Student: Which surface of the target, an isochorismatase family protein from Inhella, does this 77-residue minibinder cover?

Target: MTRALLLIDLQRGAFDGERCDPMPDGDPLVAACLRLLEAARRRGEPVIWIQHAEEEPEAPLHPQCPGFEIDPRLDPAPHEPRIVKSAPSAFSNPLLSETLERLGVTQLVLAGLQSELCVQATAAAALQRGLPTSLIRDAHHTWPRAGHSATEVRKQVNEELEDAGVTLLSAAQYCTA

Starting binder: SKEALRVFRLFVRFFPRHPEFFTKEEFEETLEDMKKVNPKLAELFEEMWEAHKNGDEEKMEKAYEEAMKLLDELESQ

In silico complex, binder last:
Amino acid sequence: MTRALLLIDLQRGAFDGERCDPMPDGDPLVAACLRLLEAARRRGEPVIWIQHAEEEPEAPLHPQCPGFEIDPRLDPAPHEPRIVKSAPSAFSNPLLSETLERLGVTQLVLAGLQSELCVQATAAAALQRGLPTSLIRDAHHTWPRAGHSATEVRKQVNEELEDAGVTLLSAAQYCTA
Amino acid sequence: SKEALRVFRLFVRFFPRHPEFFTKEEFEETLEDMKKVNPKLAELFEEMWEAHKNGDEEKMEKAYEEAMKLLDELESQ
Repeated sequence: MTRALLLIDLQRGAFDGERCDPMPDGDPLVAACLRLLEAARRRGEPVIWIQHAEEEPEAPLHPQCPGFEIDPRLDPAPHEPRIVKSAPSAFSNPLLSETLERLGVTQLVLAGLQSELCVQATAAAALQRGLPTSLIRDAHHTWPRAGHSATEVRKQVNEELEDAGVTLLSAAQYCTA
Repeated sequence: SKEALRVFRLFVRFFPRHPEFFTKEEFEETLEDMKKVNPKLAELFEEMWEAHKNGDEEKMEKAYEEAMKLLDELESQ
């Protein structure tokens, strides 16, 4: 039985303020994800990187701009799979399912951004596939939306996904296992 | 099953807020899963999809509310 860490859309363009407002609490998010990454590597658990590609040339995550790259603070390893997507769910690229099968992955652990978009969509798709899924409740984040703070949006996503069958873990719980 | 109904509830809540997240393929997969559990739920979800395509917010809201009510009924049994 193999558990993989799926790091969703932790790309420079979400944090650097060049083409959109930098994510609030972006530094704590990256720091939390670094701890998850180090724990997964220490345990020999697969790490899979998801990158979102935007088509609009001026967009923060367009493949031709520096914002597309995984945030350099995270230091992805060359052998860790990278999967590019252009829709919210990471499962929209069939390479994800193929990669999970090749690695013998039977459980997913999710972290990254945005809480209510790519994280939630990917979690829902994993559940639909019958794949046991955990979300690190304090290692995903977003921007304020529709009169709600980023923290309120994250809290709602944690509640909705837990109600749907996702297991919530803290970063501390994930790192001490 | 109750687990399937909870996942369907997530999709029903998710779709009106973020219809752009469903590719046609993902929608069709979800619809087929719903049909296996409750054909009326699948019909309502399809109505939500069509309402989105037509920009019909009133139809979207009505189909959403009816789907949520049906899910409440199914989960209470």

Tutor: The modelled site spans helices and neighbouring loops, mixing nonpolar and charged side chains. All structures and binding outcomes here are computed, not measured.

Student: The first mutant combines binder substitutions Phe21Met in a loop, Glu26Thr in helix 2 and Ser76Ala in helix 4. Do they strengthen its hold?

Tutor: No, predicted binding stays roughly where it is. Neither design docks convincingly, so there are no contacts to compare. The start remains our baseline.

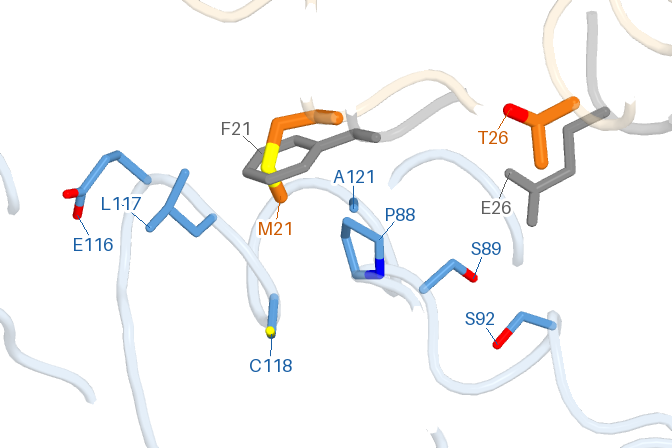
Phe21Met and Glu26Thr near target Pro88, Ser89 and Leu117, with old side chains gray, new ones orange and target residues blue. Only one of the repeated predictions is pictured each time, with dashes for its possible hydrogen bonds; some don't hold up in repeat predictions, and the text doesn't count them.

Student: Is binding better after Phe11Tyr, in helix 1?

Tutor: Better, yes, in the prediction. Tyr11 lies against target Ala124 and Gln128, hydrogen bonding to the former's backbone and to the latter. The added hydroxyl probably helps settle the pose. This becomes the baseline.

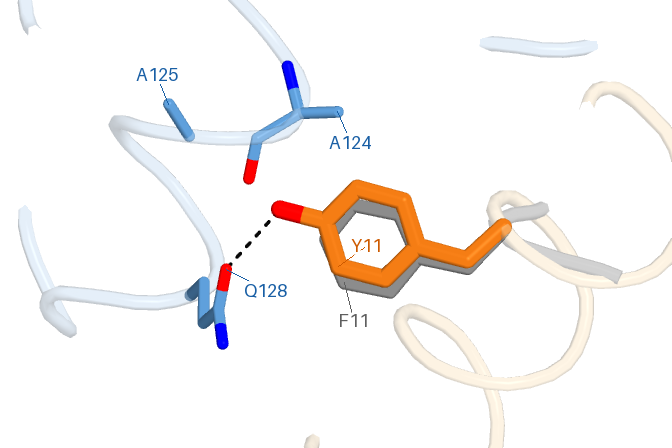
Phe11Tyr beside target Ala124, Ala125 and Gln128.

Student: Binder His18, in the loop, rests on target Leu117 and hydrogen bonds to Arg145. Glu20 grazes target Pro88 and Leu117, and Glu29 grazes Gln128 and Arg129. Which way do His18Ile, Glu20Met and Glu29Tyr shift affinity?

Tutor: Downward; it likely drops, and the pose becomes uncertain. Isoleucine cannot supply histidine's hydrogen bond, but any of the three could be responsible.

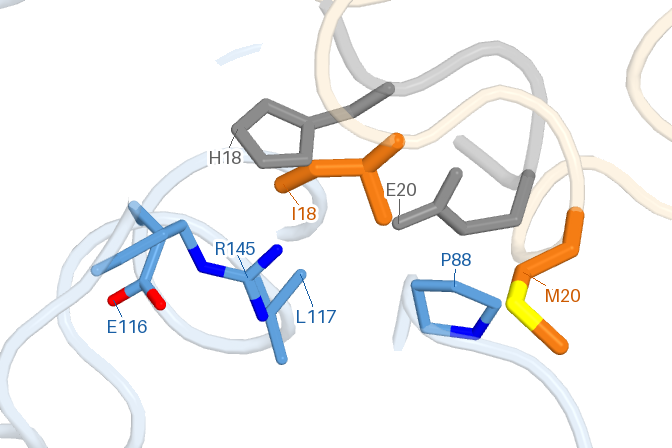
His18Ile and Glu20Met near target Pro88, Leu117 and Arg145.

Student: Binder Glu50, in helix 3, has no stable target contact. If built, would Glu50Asp beat the baseline?

Tutor: Most likely, yes, and it is carried forward. Asp50 makes no lasting contact either, so the predicted gain is unexplained.

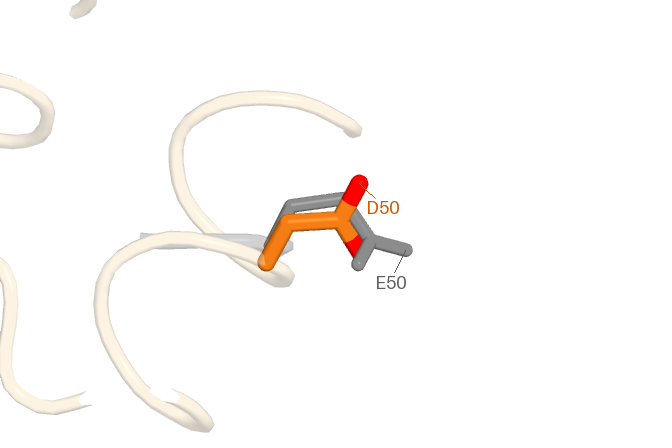
Glu50Asp, with no target residue close enough to draw.

Student: Binder Glu26 brushes target Ser89 and Ser92. How does Glu26Ala compare?

Tutor: It closely matches the baseline in predicted affinity. Alanine gives up those glancing contacts, suggesting they contribute little. The baseline stays.

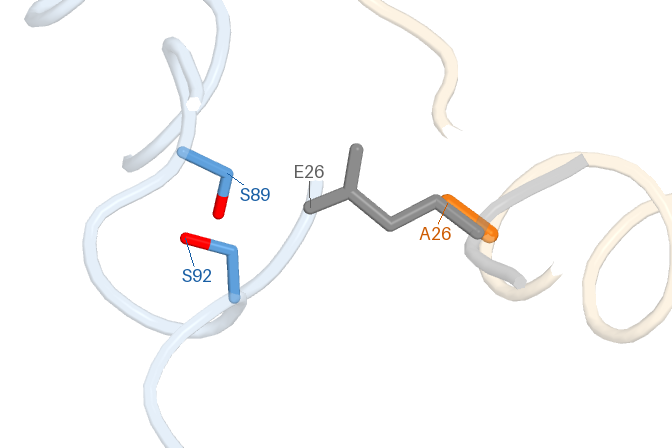
Glu26Ala near target Ser89 and Ser92.

Student: Binder Phe21 sits on target Ala121, while Lys40 and Lys62, in helices 3 and 4, have no steady partners. Do Phe21Gln, Lys40Arg and Lys62Glu strengthen binding?

Tutor: No, predicted binding gets much weaker, with no reliable placement. Only position 21 had a contact to lose, but this combination cannot assign blame.

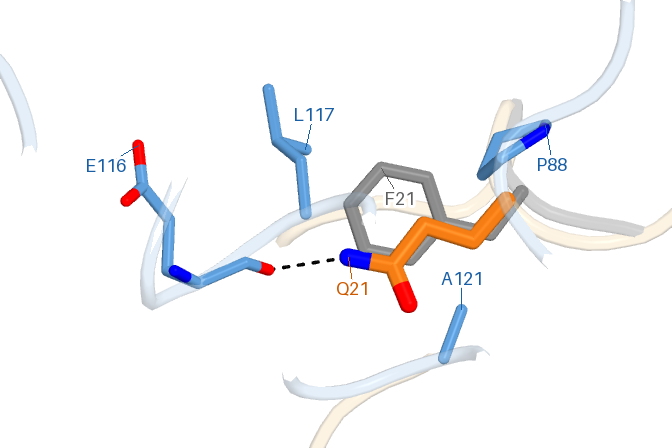
Phe21Gln near target Pro88, Leu117 and Ala121.

Student: Binder Glu29, in helix 2, now forms a salt bridge with target Arg129. Is binding better after Glu29Ala?

Tutor: No, it is predicted to be far worse, and the pose is unresolved. Alanine has no charge to pair with arginine, so that bridge probably anchors helix 2.

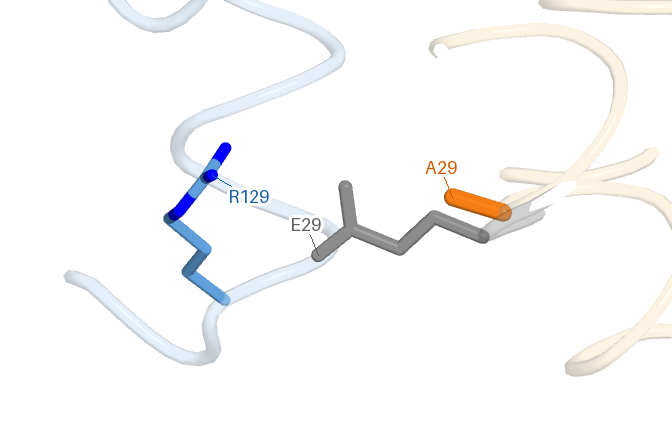
Glu29Ala opposite target Arg129.

Student: Neither binder Pro16, in helix 1, nor Val37, in helix 2, touches the target consistently. Predict the direction for Pro16Phe with Val37Glu.

Tutor: Upward; affinity likely rises greatly. Neither new residue engages the target, but binder Phe14 leaves target Gln120 to nestle against Pro88, Leu117 and Ala121, nonpolar partners that suit its ring. Removing proline may reshape helix 1, though neither substitution is tested alone. Both join the baseline.

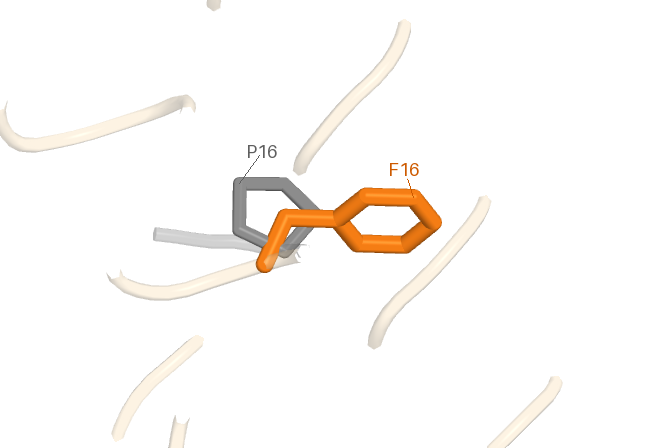
Pro16Phe, with no target residue within drawing range.

Student: Binder Phe21 now contacts target Pro88 and Leu117. In helix 2, Glu32 has no steady partner and Asp33 hydrogen bonds to target Gln128. Would a mutant with Phe21Gln, Glu32Ala and Asp33Asn beat the baseline?

Tutor: Most likely, yes, so all three are kept. Gln21 retains only Pro88, Ala32 stays free, and Asn33 leans on Gln128 without the hydrogen bond. Binder Tyr11 also lets go of Gln128. These losses don't explain the predicted gain, but glutamine at 21 is evidently tolerable in this setting.

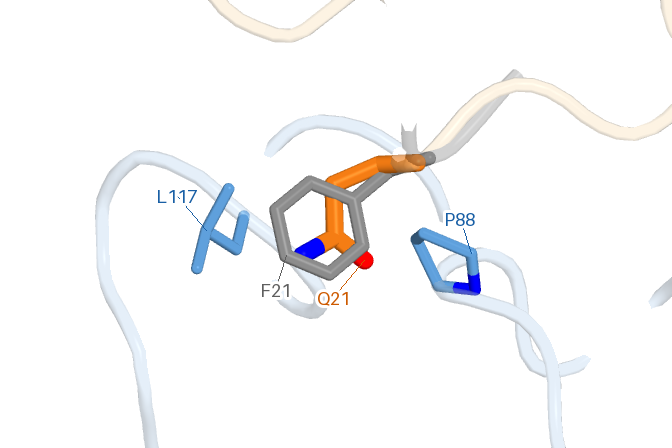
Phe21Gln beside target Pro88 and Leu117.

Student: Binder Lys40 still has no regular target contact. How does Lys40Arg alone compare?

Tutor: Predicted affinity is about equal, and the baseline stands. Arginine preserves the charge and finds no partner either.

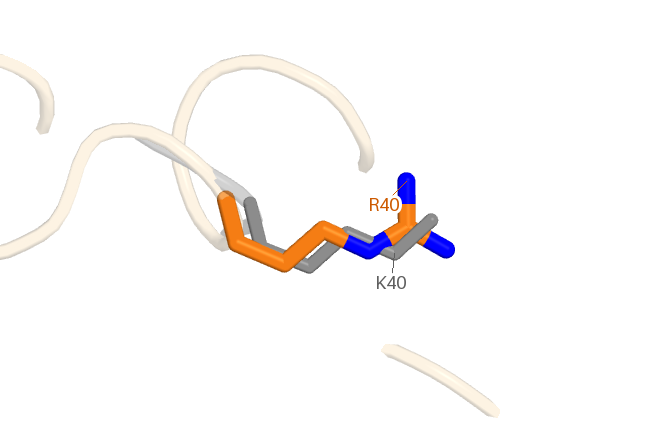
Lys40Arg, with no target residue near enough to show.

Student: Binder Pro39, in helix 3, also lacks a stable contact. Does Pro39Glu strengthen binding?

Tutor: No, modelled binding barely moves, probably because Glu39 likewise stays off the interface. It is not kept.

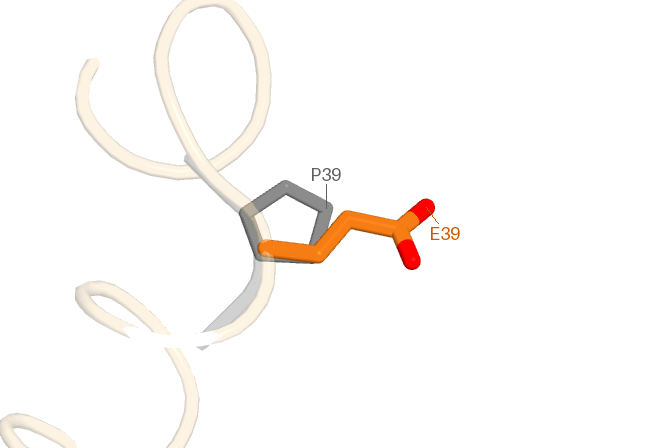
Pro39Glu, with no target residue in range.

Student: In binder helix 1, Arg6 meets target Ala164, Val7 meets Leu127 and Gln128, and Leu10 fits against Ala124, Glu160, Leu161 and Ala164. Is binding better after Arg6Tyr, Val7Leu and Leu10Lys?

Tutor: No, the prediction is far worse, without a trustworthy pose. Lysine's charge may be unwelcome in that mostly nonpolar patch, though the bulkier residues at 6 and 7 could also interfere.

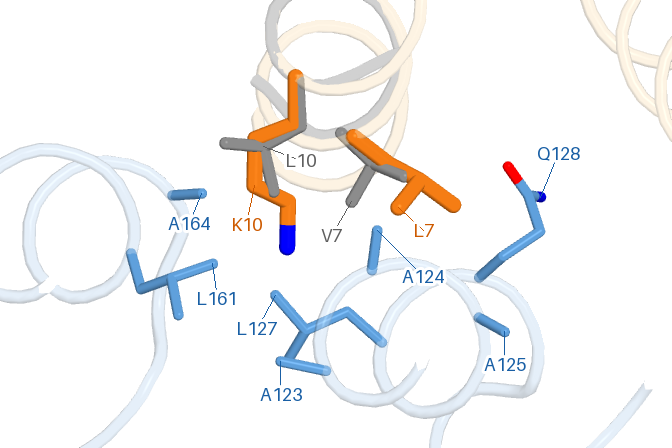
Leu10Lys and Val7Leu laid onto the baseline's pose, near target Ala124, Leu127, Leu161 and Ala164.

Student: Starting from those same leucine contacts, which way does Leu10Asp alone shift affinity?

Tutor: Downward; it likely drops sharply, and again no dependable pose emerges. Aspartate probably sacrifices hydrophobic packing while placing negative charge near target Glu160.

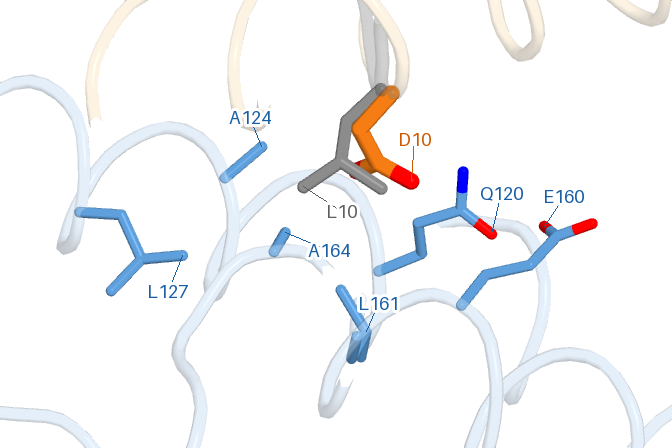
Leu10Asp laid onto the baseline's pose, near target Ala124, Glu160, Leu161 and Ala164.

Student: Binder Phe15 and Thr30, in helices 1 and 2, make no persistent target contacts. Would Phe15Leu with Thr30Ala beat the baseline?

Tutor: Probably not; they'd be even. Neither replacement engages the target. Binder Glu26 gains a hydrogen bond to target Ser89's backbone while Gln21 leaves Pro88, perhaps an even trade. The baseline is unchanged.

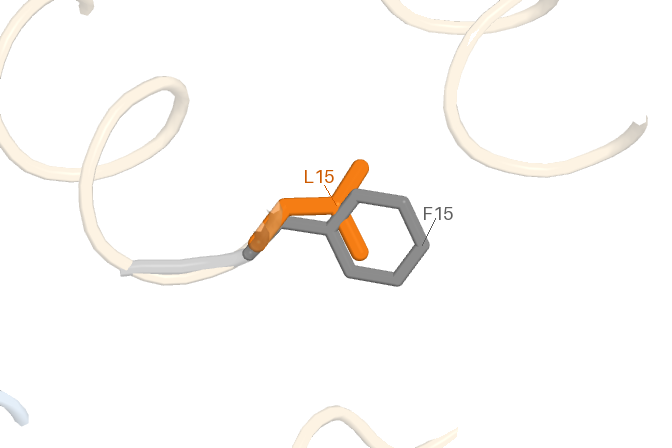
Phe15Leu, with no target residue close enough to appear.

Student: Binder Leu10 occupies its patch and Tyr11 rests on target Ala124. How does Leu10Ile with Tyr11Asn compare?

Tutor: It falls short in predicted affinity. Ile10 keeps most of leucine's partners but trades target Leu161 for Gln120. Asn11 hydrogen bonds to Gln128 but leaves Ala124. Poorer nonpolar packing at either position could explain the decline.

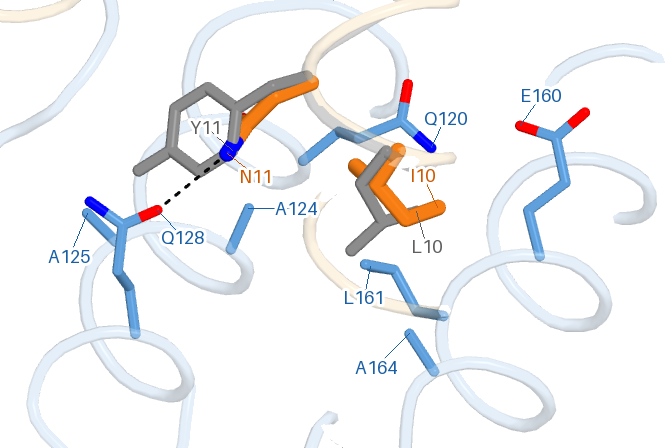
Leu10Ile and Tyr11Asn near target Gln120, Ala124, Gln128 and Leu161.

Student: Binder Thr30, Lys53 and Glu75, in helices 2, 3 and 4, all lack steady target partners. Do Thr30Ala, Lys53Gln and Glu75Leu strengthen binding?

Tutor: No, computed binding stays about level, and none is kept. The replacements remain uninvolved. Binder Arg9 gains a salt bridge with target Asp163 as Arg13 loses its bridge to Glu160, which may balance out.

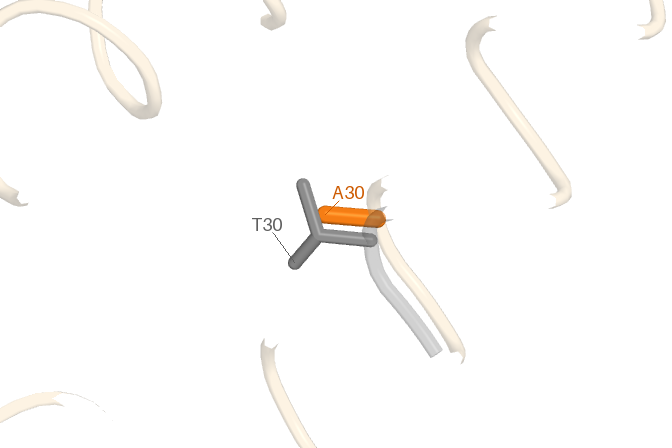
Thr30Ala, with no target residue nearby to draw.

Student: Binder Glu47, in helix 3, makes no sustained contact. Is binding better after Glu47Gln?

Tutor: Not better; it is predicted to be essentially unchanged. Gln47 also stays off the target, so that charge seems unimportant.

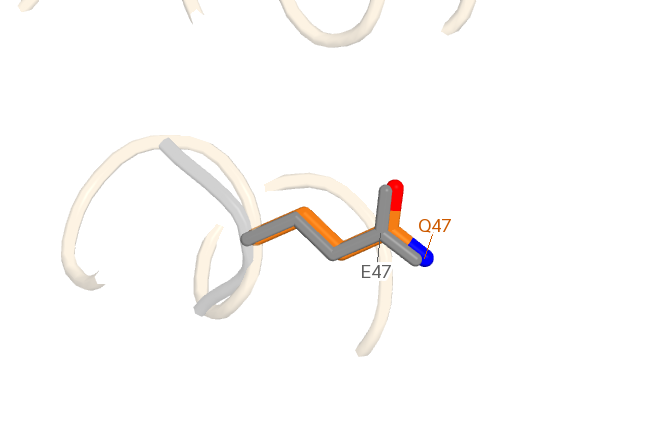
Glu47Gln, with no target residue near enough to include.

Student: Which design is best overall?

Tutor: The one carrying Phe11Tyr, Pro16Phe, Phe21Gln, Glu32Ala, Asp33Asn, Val37Glu and Glu50Asp. It has a confidently modelled interface and is predicted to bind far better than the start.

Final binder: SKEALRVFRLYVRFFFRHPEQFTKEEFEETLANMKKENPKLAELFEEMWDAHKNGDEEKMEKAYEEAMKLLDELESQ

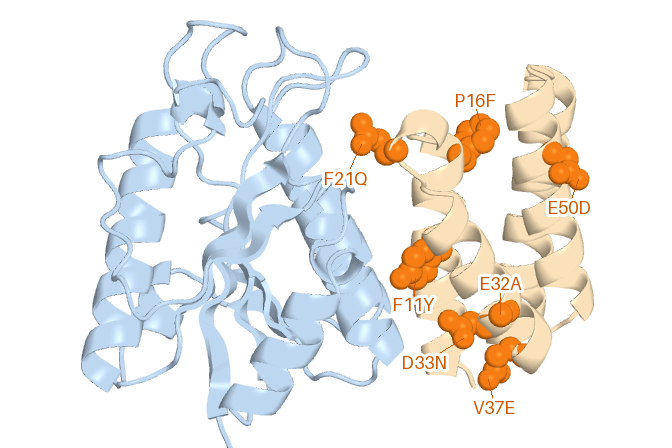
The final complex, target pale blue and binder pale orange, with side chains that differ from the start as orange spheres.

Student: What does this target want from a binder?

Tutor: The predictions favor a largely nonpolar face on binder helix 1: leucine at 10 against target Ala124, Leu161 and Ala164, valine at 7 against Leu127, tyrosine at 11 over Ala124, and phenylalanine at 14 against Pro88, Leu117 and Ala121.

Around it, they favor complementary polar groups. Binder Glu29 pairs with target Arg129, Arg13 and Arg17 pair with Glu160, and His18 hydrogen bonds to Arg145. Binder Arg6, Gln21 and Asn33 add packing on target Ala164, Pro88 and Gln128, respectively. Among these interface positions, single substitutions support Leu10, Tyr11 and Glu29 most directly.

The predictions argue against putting charge at 10 or removing the acid at 29 and, less certainly, against replacing His18 with a nonpolar residue or shrinking Tyr11. Most substitutions away from the interface matter little, but some bring predicted gains, so contacts alone are an incomplete guide.